The target is a urease operon transcriptional activator from Oscillospiraceae, possibly just one domain of it.

Target sequence: MELHALGLNYSHDGSFDIRRPNGSGDNLLLIFKSSAVVRLHGREYSVSPDSAILYKKGTEQIYRACKGFYINHWLHFDCDDMLTRDYSLPYDTIFMLSDAEKTEDILSTISRLSLSESGRREDYIELMLRMLLIRLGEEYSLSKSGQPPRKRSHYADALERLRADIYSSPSGSRNIADMAKTLSVSPSHFQYLYTSRFGVSCYEDILCARMKNAEYYLLSTDMTVKNIAAVCGYENDVHFMRQFKRKYNMTPSQFRFKNKK

Starting nanobody binder, numbered sequentially along the chain: QVQLQESGGGLVQAGGSLRLSCAASGNISINAAMGWYRQAPGKERELVAGIASNGLTRYADSVKGRFTISRDNAKNTVYLQMNSLKPEDTAVYYCAVSQDGGFSNRPNYDYWGQGTQVTVSS

Structure prediction before any mutation:
Amino acid sequence: MELHALGLNYSHDGSFDIRRPNGSGDNLLLIFKSSAVVRLHGREYSVSPDSAILYKKGTEQIYRACKGFYINHWLHFDCDDMLTRDYSLPYDTIFMLSDAEKTEDILSTISRLSLSESGRREDYIELMLRMLLIRLGEEYSLSKSGQPPRKRSHYADALERLRADIYSSPSGSRNIADMAKTLSVSPSHFQYLYTSRFGVSCYEDILCARMKNAEYYLLSTDMTVKNIAAVCGYENDVHFMRQFKRKYNMTPSQFRFKNKK
Amino acid sequence: QVQLQESGGGLVQAGGSLRLSCAASGNISINAAMGWYRQAPGKERELVAGIASNGLTRYADSVKGRFTISRDNAKNTVYLQMNSLKPEDTAVYYCAVSQDGGFSNRPNYDYWGQGTQVTVSS
């Protein structure tokens, strides 16, 4: 098996629309983190957050936003047909994840490995891809056993809208108590609902969204690092510098120099 | 629906330079990636350079230090500055857009230009 590319928590607006009538030339795993529409063999399906599909090579890949926003995880790779069969994981079949966190942990590990300098990086990625297929096969089996998928909570649409707002306007003031009030829940229950829904904390999503904005300004403008920090919602550029270095393993200035050329 | 308009190809002597540009129009995702691929006669289409919406770049080993990709997000335009051209750079160069935001060595982009011929004579 060979990894080509992956993205975690990729956010798009309501115009997002993928139309690949002959597929992508590889296998594609999608995990939807917002509601979407998927067309498969001439039929359209409405899918819920935590739905998954593994596309066989050559299958049409037609999926789009059905609200003002769209969020997913995606993995482009060359899958092994014998392993998918051995693990009872079908191609081209939409199914619900009962515990998306375990699947997301594997994807996060693959993402970190893809950036590592280990001489055995490809061996580790191969093992993690195999673990991913095993986990997905188990999730598919659970979905078939008649065990109901986790019910869509009363708060699902509000949480999805909130997450989209975080990624579209990350520099704004974000108060947990105020967000919890909009859902009529306690702050601790809000954090539980958010983390249960998305597999990451609300605070981690805010940081991720701010770092994506910082990348944009670093590479698309000549703004100073101090001004970029302010625009991204940081009062203290030292705090911004530390968080940026933690995420990208280099300073903002080093990042600009390496990538702007 | 996205349309791609390429320009800047042509015939050039070895050691020379060309600048390719590609303007994208239509519904481009805010997180879309853009890139350049090339296909020489009898060979598979290969990544030359890719650039993410945040400006993160990737180059084929064969072009590192000679080619520079850049992007104007306001115009949805990607550029490829090709310096120190070699006869082995002769190919049709294709602009590509990936709406899901990733780019790789595989030709898994959603939209492709018609291609522009680059010919490097010795």

Nothing here is measured: every structure and outcome is a computed prediction.

Q: Does L56->H/D110->Y improve predicted recognition of the target?

A: No, it worsens greatly. In the starting binder, L56 of CDR2 grazes the target's L219 and N259, while D110 of CDR3 forms a salt bridge with the target's R20. The variant cannot be placed with confidence. Losing the charge pair is a plausible cause, but the substitutions are not separated here.

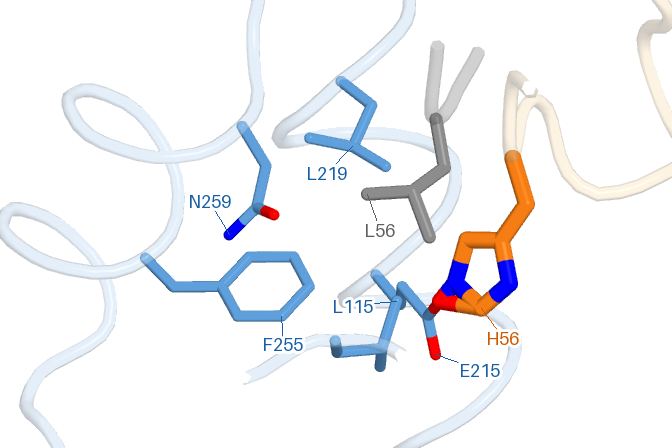
L56->H near target E215, L219 and N259, with the old side chain gray, the new one orange and target residues blue. Throughout, dashed lines are the polar contacts of just the one model drawn; the discussion ignores those that don't recur across predictions.

Q: Does N108->H undermine what the best design so far does well?

A: No, it is predicted to keep pace. In CDR3, N108 rests against the target's loop residue S24. Histidine keeps that contact and also reaches target H76, without a clear benefit. The starting design stays.

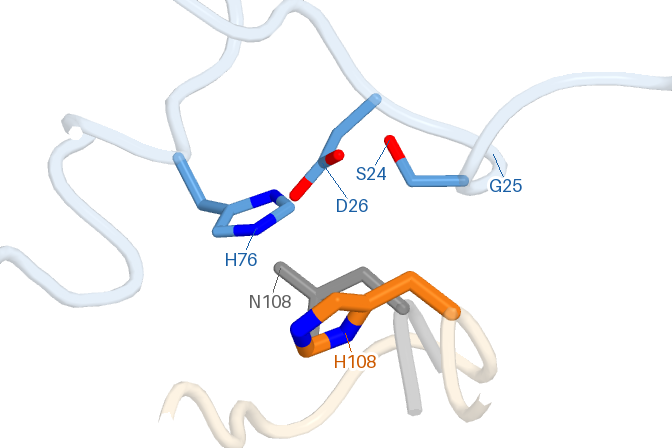
N108->H beside target S24, D26 and H76.

Q: Should the G102->A variant bind worse than the best design so far?

A: No, it is expected to bind better. G102 in CDR3 only brushes target W74, whereas alanine packs against the target's strand residues W74 and H76. Its methyl group probably fills a small space by these rings. A102 is carried forward.

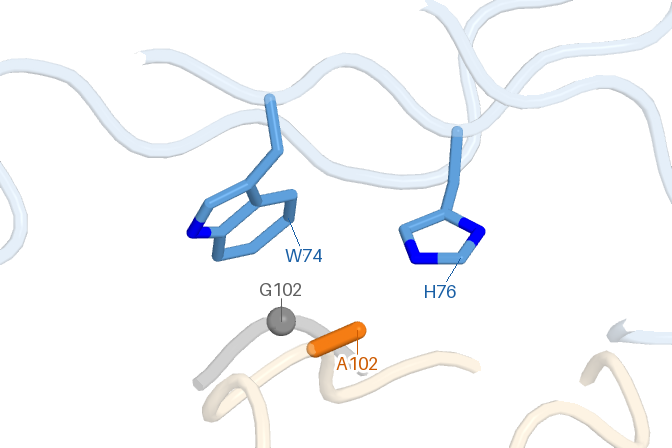
G102->A beside target W74 and H76.

Q: Where does N54->D land relative to the best design so far?

A: Below it in predicted binding. N54 in CDR2 hydrogen-bonds to the target's helix residue E215 and lies against both it and Y216. Aspartate has a similar shape but brings a negative charge close to that glutamate, probably causing repulsion. N54 stays.

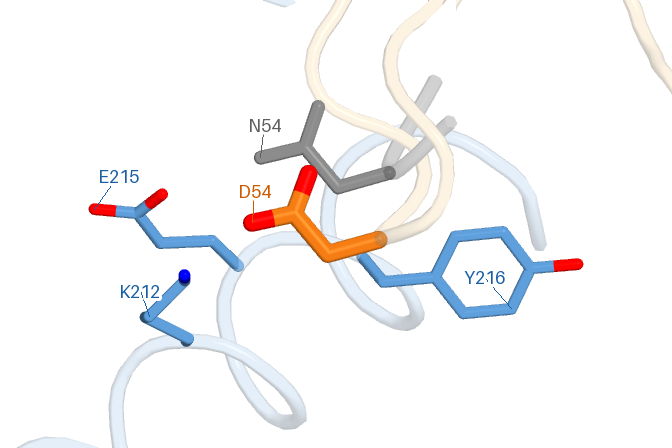
N54->D near target K212, E215 and Y216.

Q: With A102 in place, is the predicted effect of N108->H on affinity enhancing, neutral or detrimental?

A: Enhancing. Where asparagine rests on target S24, histidine now packs against target H4 and D26 and hydrogen-bonds to D26, although binder Q99 loses its packing on target I18. The ring's value seems to depend on its surroundings, since the same substitution was neutral before A102. H108 is kept.

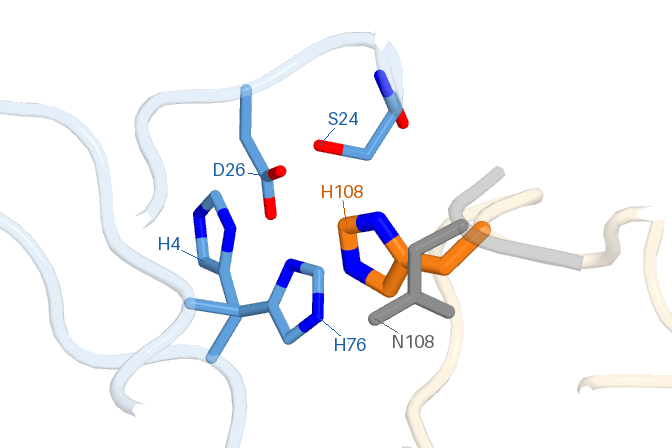
N108->H among target H4, S24, D26 and H76.

Q: Does N54->D/N105->R improve predicted recognition?

A: No, it becomes much worse. Binder N54 hydrogen-bonds to target E215, packs against Y216 and makes a backbone hydrogen bond with S220; aspartate merely skims target K212 and Y216. At CDR3 position 105, neither side chain has a lasting target contact. The visible loss is at 54, though arginine may contribute. Neither is kept.

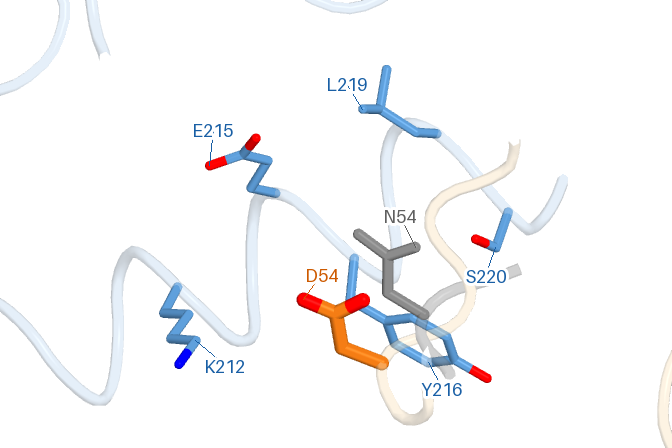
N54->D near target K212, E215, Y216 and S220.

Q: Does N54->D alone undermine the best design so far, which now carries H108?

A: Yes, predicted binding weakens. Asparagine's contacts with target E215, Y216 and S220 give way to like charges close together at E215. This supports the inference that the site suits a neutral hydrogen-bond donor better than an acid. N54 stays again.

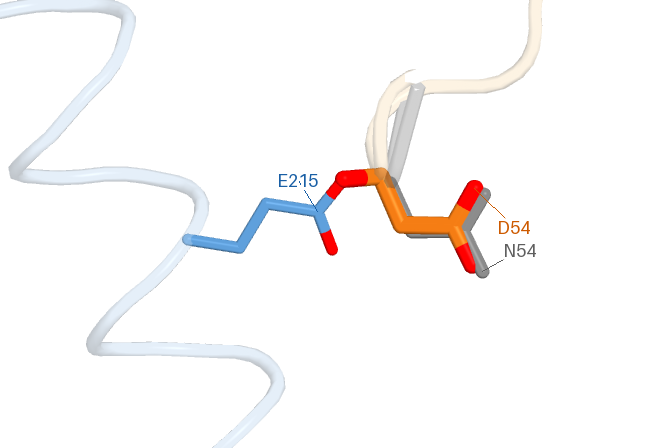
N54->D beside target E215, with the old binder laid onto the new pose.

Q: Should the P107->G variant bind worse than the best design so far?

A: Yes, worse binding is expected. P107 in CDR3 grazes target S24, and glycine grazes S24 and D26. Binder H108 even gains packing on target R20 and a backbone-to-backbone hydrogen bond with S24, so the contacts do not explain the decline. Removing proline's rigidity may carry a cost. The substitution is dropped.

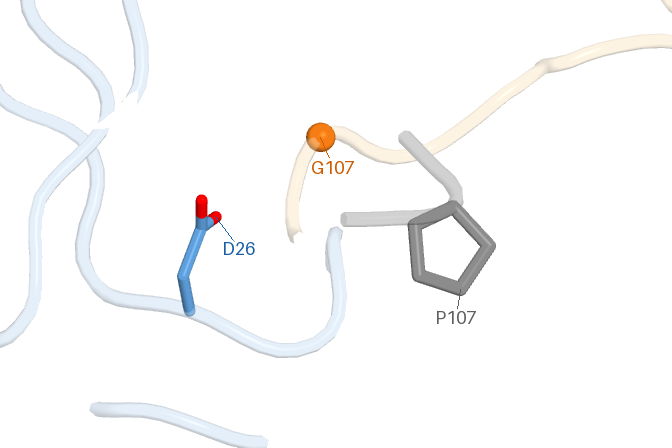
P107->G near target D26, with the old binder laid onto the new pose.

Q: Where does D110->W land relative to the best design so far?

A: Far below it, with no reliable pose predicted. Binder D110 packs against target R20 and pairs with its positive charge, which a bulky, neutral tryptophan cannot do. Together with the earlier tyrosine variant, this suggests that the salt bridge matters. D110 stays.

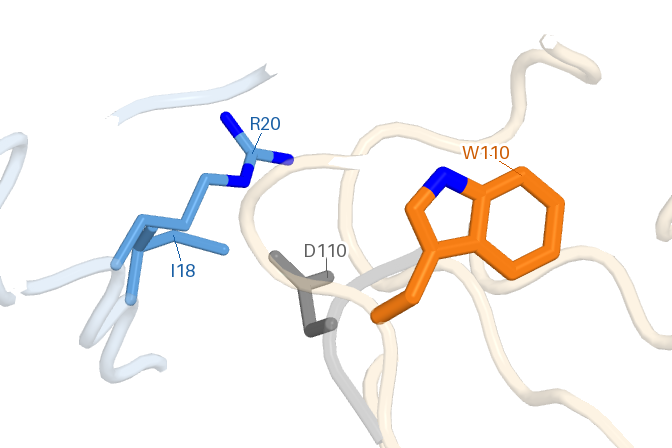
D110->W near target I18 and R20, with the variant laid onto the earlier design's pose.

Q: Is the predicted effect of G101->L on affinity enhancing, neutral or detrimental?

A: Strongly detrimental. G101 in CDR3 lightly touches target Y10 and W74, and with leucine the model finds no convincing placement. There may be no room for a branched side chain, or the loop may need a backbone shape that glycine allows. G101 stays.

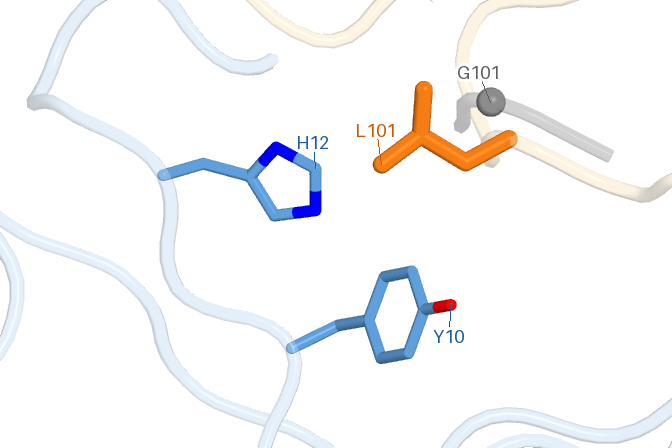
G101->L near target Y10 and H12.

Q: Does S104->A/P107->G improve predicted recognition?

A: Yes, it improves. In CDR3, alanine packs against target H4 as serine did, while G107 skims target R20, G23 and S24. The pose shifts: binder N105 gains hydrogen bonds to target H4 and D26, and binder H108 a backbone hydrogen bond to R20. In exchange, binder N27 loses its hydrogen bond to the target's S15 backbone, and binder N31 and N54 stop packing on target H12 and Y216, respectively.

Since P107->G alone hurt this same design, alanine appears to make the difference, perhaps by letting the loop settle differently. It is not tested without G107, and both are carried forward.

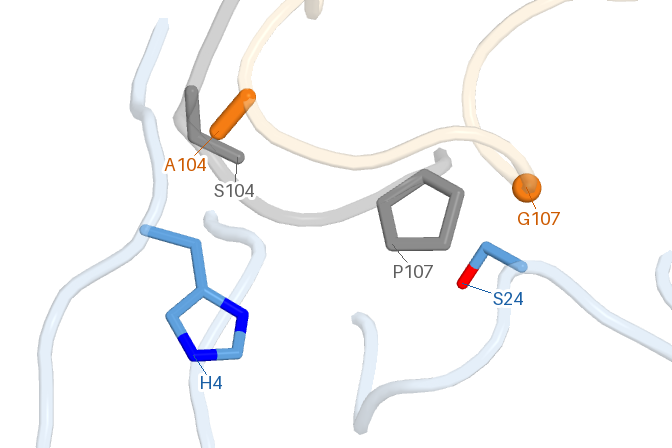
S104->A/P107->G beside target H4 and S24.

Q: Does Q99->L/A104->S undermine the best design so far?

A: Yes, severely, according to the prediction. Q99 in CDR3 brushes target H12, F16 and I18, and leucine packs properly on I18. Serine at 104, however, only grazes target H4, where alanine packed. As the pose shifts, binder N105 loses its hydrogen bonds to target H4 and D26, and binder N27 its packing on S15.

Binder R106 gains a salt bridge with target D78, and binder H108 packs on S24, evidently without compensating. The result fits a preference for alanine alongside G107, but leucine's share is unknown. Neither substitution is kept.

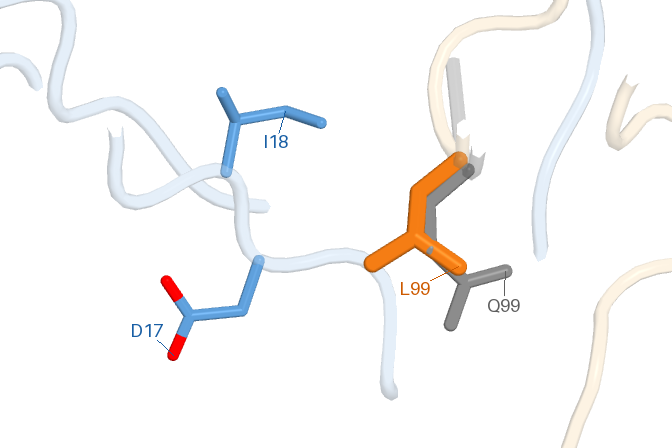
Q99->L near target D17 and I18, with the old binder laid onto the new pose.

Q: Should the A32->N/N105->R variant bind worse than the best design so far?

A: No, it is expected to bind better. Position 32 in CDR1 has no persistent target contact before or after. At binder position 105, arginine gives up the hydrogen bond to target D26 but keeps that to H4, and its long side chain also packs against this ring.

In CDR1, N27 gains hydrogen bonds to target S15 and its backbone, while S29 trades a hydrogen bond with target H12 for packing on F16. N32 may reshape that loop indirectly, but neither substitution can take sole credit. Both are kept.

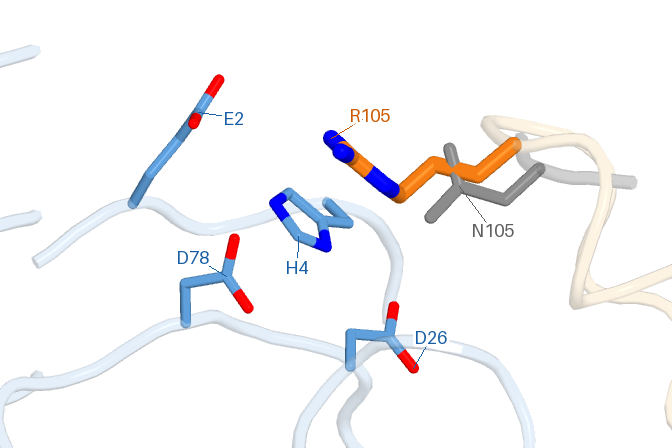
N105->R among target E2, H4, D26 and D78.

Q: Where does Y59->G/D100->R land relative to the best design so far?

A: Far below it, and the predicted placement becomes unreliable. Y59 in CDR2 packs against target K261, and glycine removes its ring. D100 in CDR3 forms a salt bridge with target R20, a hydrogen bond to H76 and a backbone hydrogen bond with W74. Arginine would put a positive charge beside R20, a likely problem, though either substitution could contribute. Both are dropped.

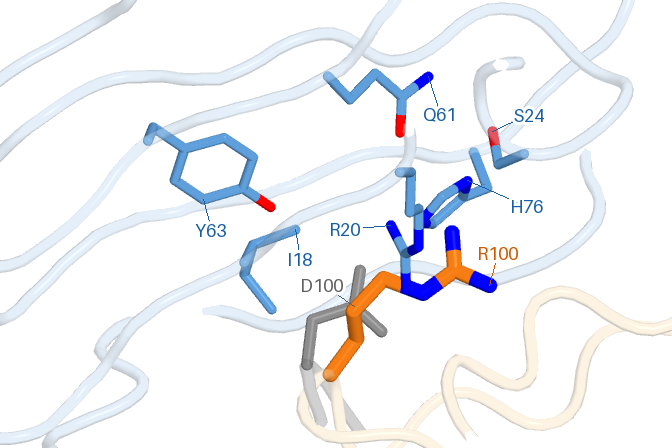
D100->R near target R20, Y63 and H76, with the variant laid onto the earlier design's pose.

The best design overall comes from the A32->N/N105->R step and carries A32->N/G102->A/S104->A/N105->R/P107->G/N108->H. It is predicted to bind far better than the start, with a confidently modelled interface.

Final sequence: QVQLQESGGGLVQAGGSLRLSCAASGNISINNAMGWYRQAPGKERELVAGIASNGLTRYADSVKGRFTISRDNAKNTVYLQMNSLKPEDTAVYYCAVSQDGAFARRGHYDYWGQGTQVTVSS

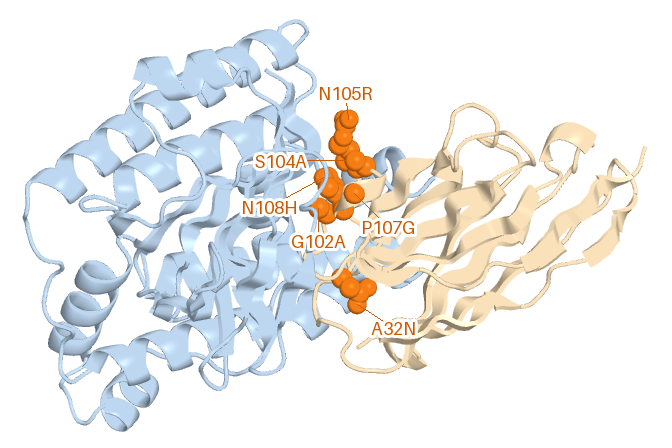
The final complex, with the target pale blue, the binder pale orange and side chains that differ from the start as orange spheres.

The predictions favor a CDR3 with acidic D100 and D110 facing target R20, glycine at 101, and a small nonpolar A102 against target W74 and H76. They also favor H108, hydrogen-bonding to target D26 and H76, and A104 and R105 against target H4, although these last two are supported only in combination with G107 and N32, respectively.

In CDR2, the preferred design has a neutral amide, N54, at target E215, with L56 packing on target L219 and Y59 on K261. Framework N73 rests on target Y216, while CDR1 residues N27, S29, I30 and N31 cover the target's stretch from Y10 to F16.

The predictions argue against an acid at binder position 54, a bulky residue at 101, replacing the aspartates that face target R20, and G107 paired with serine at 104.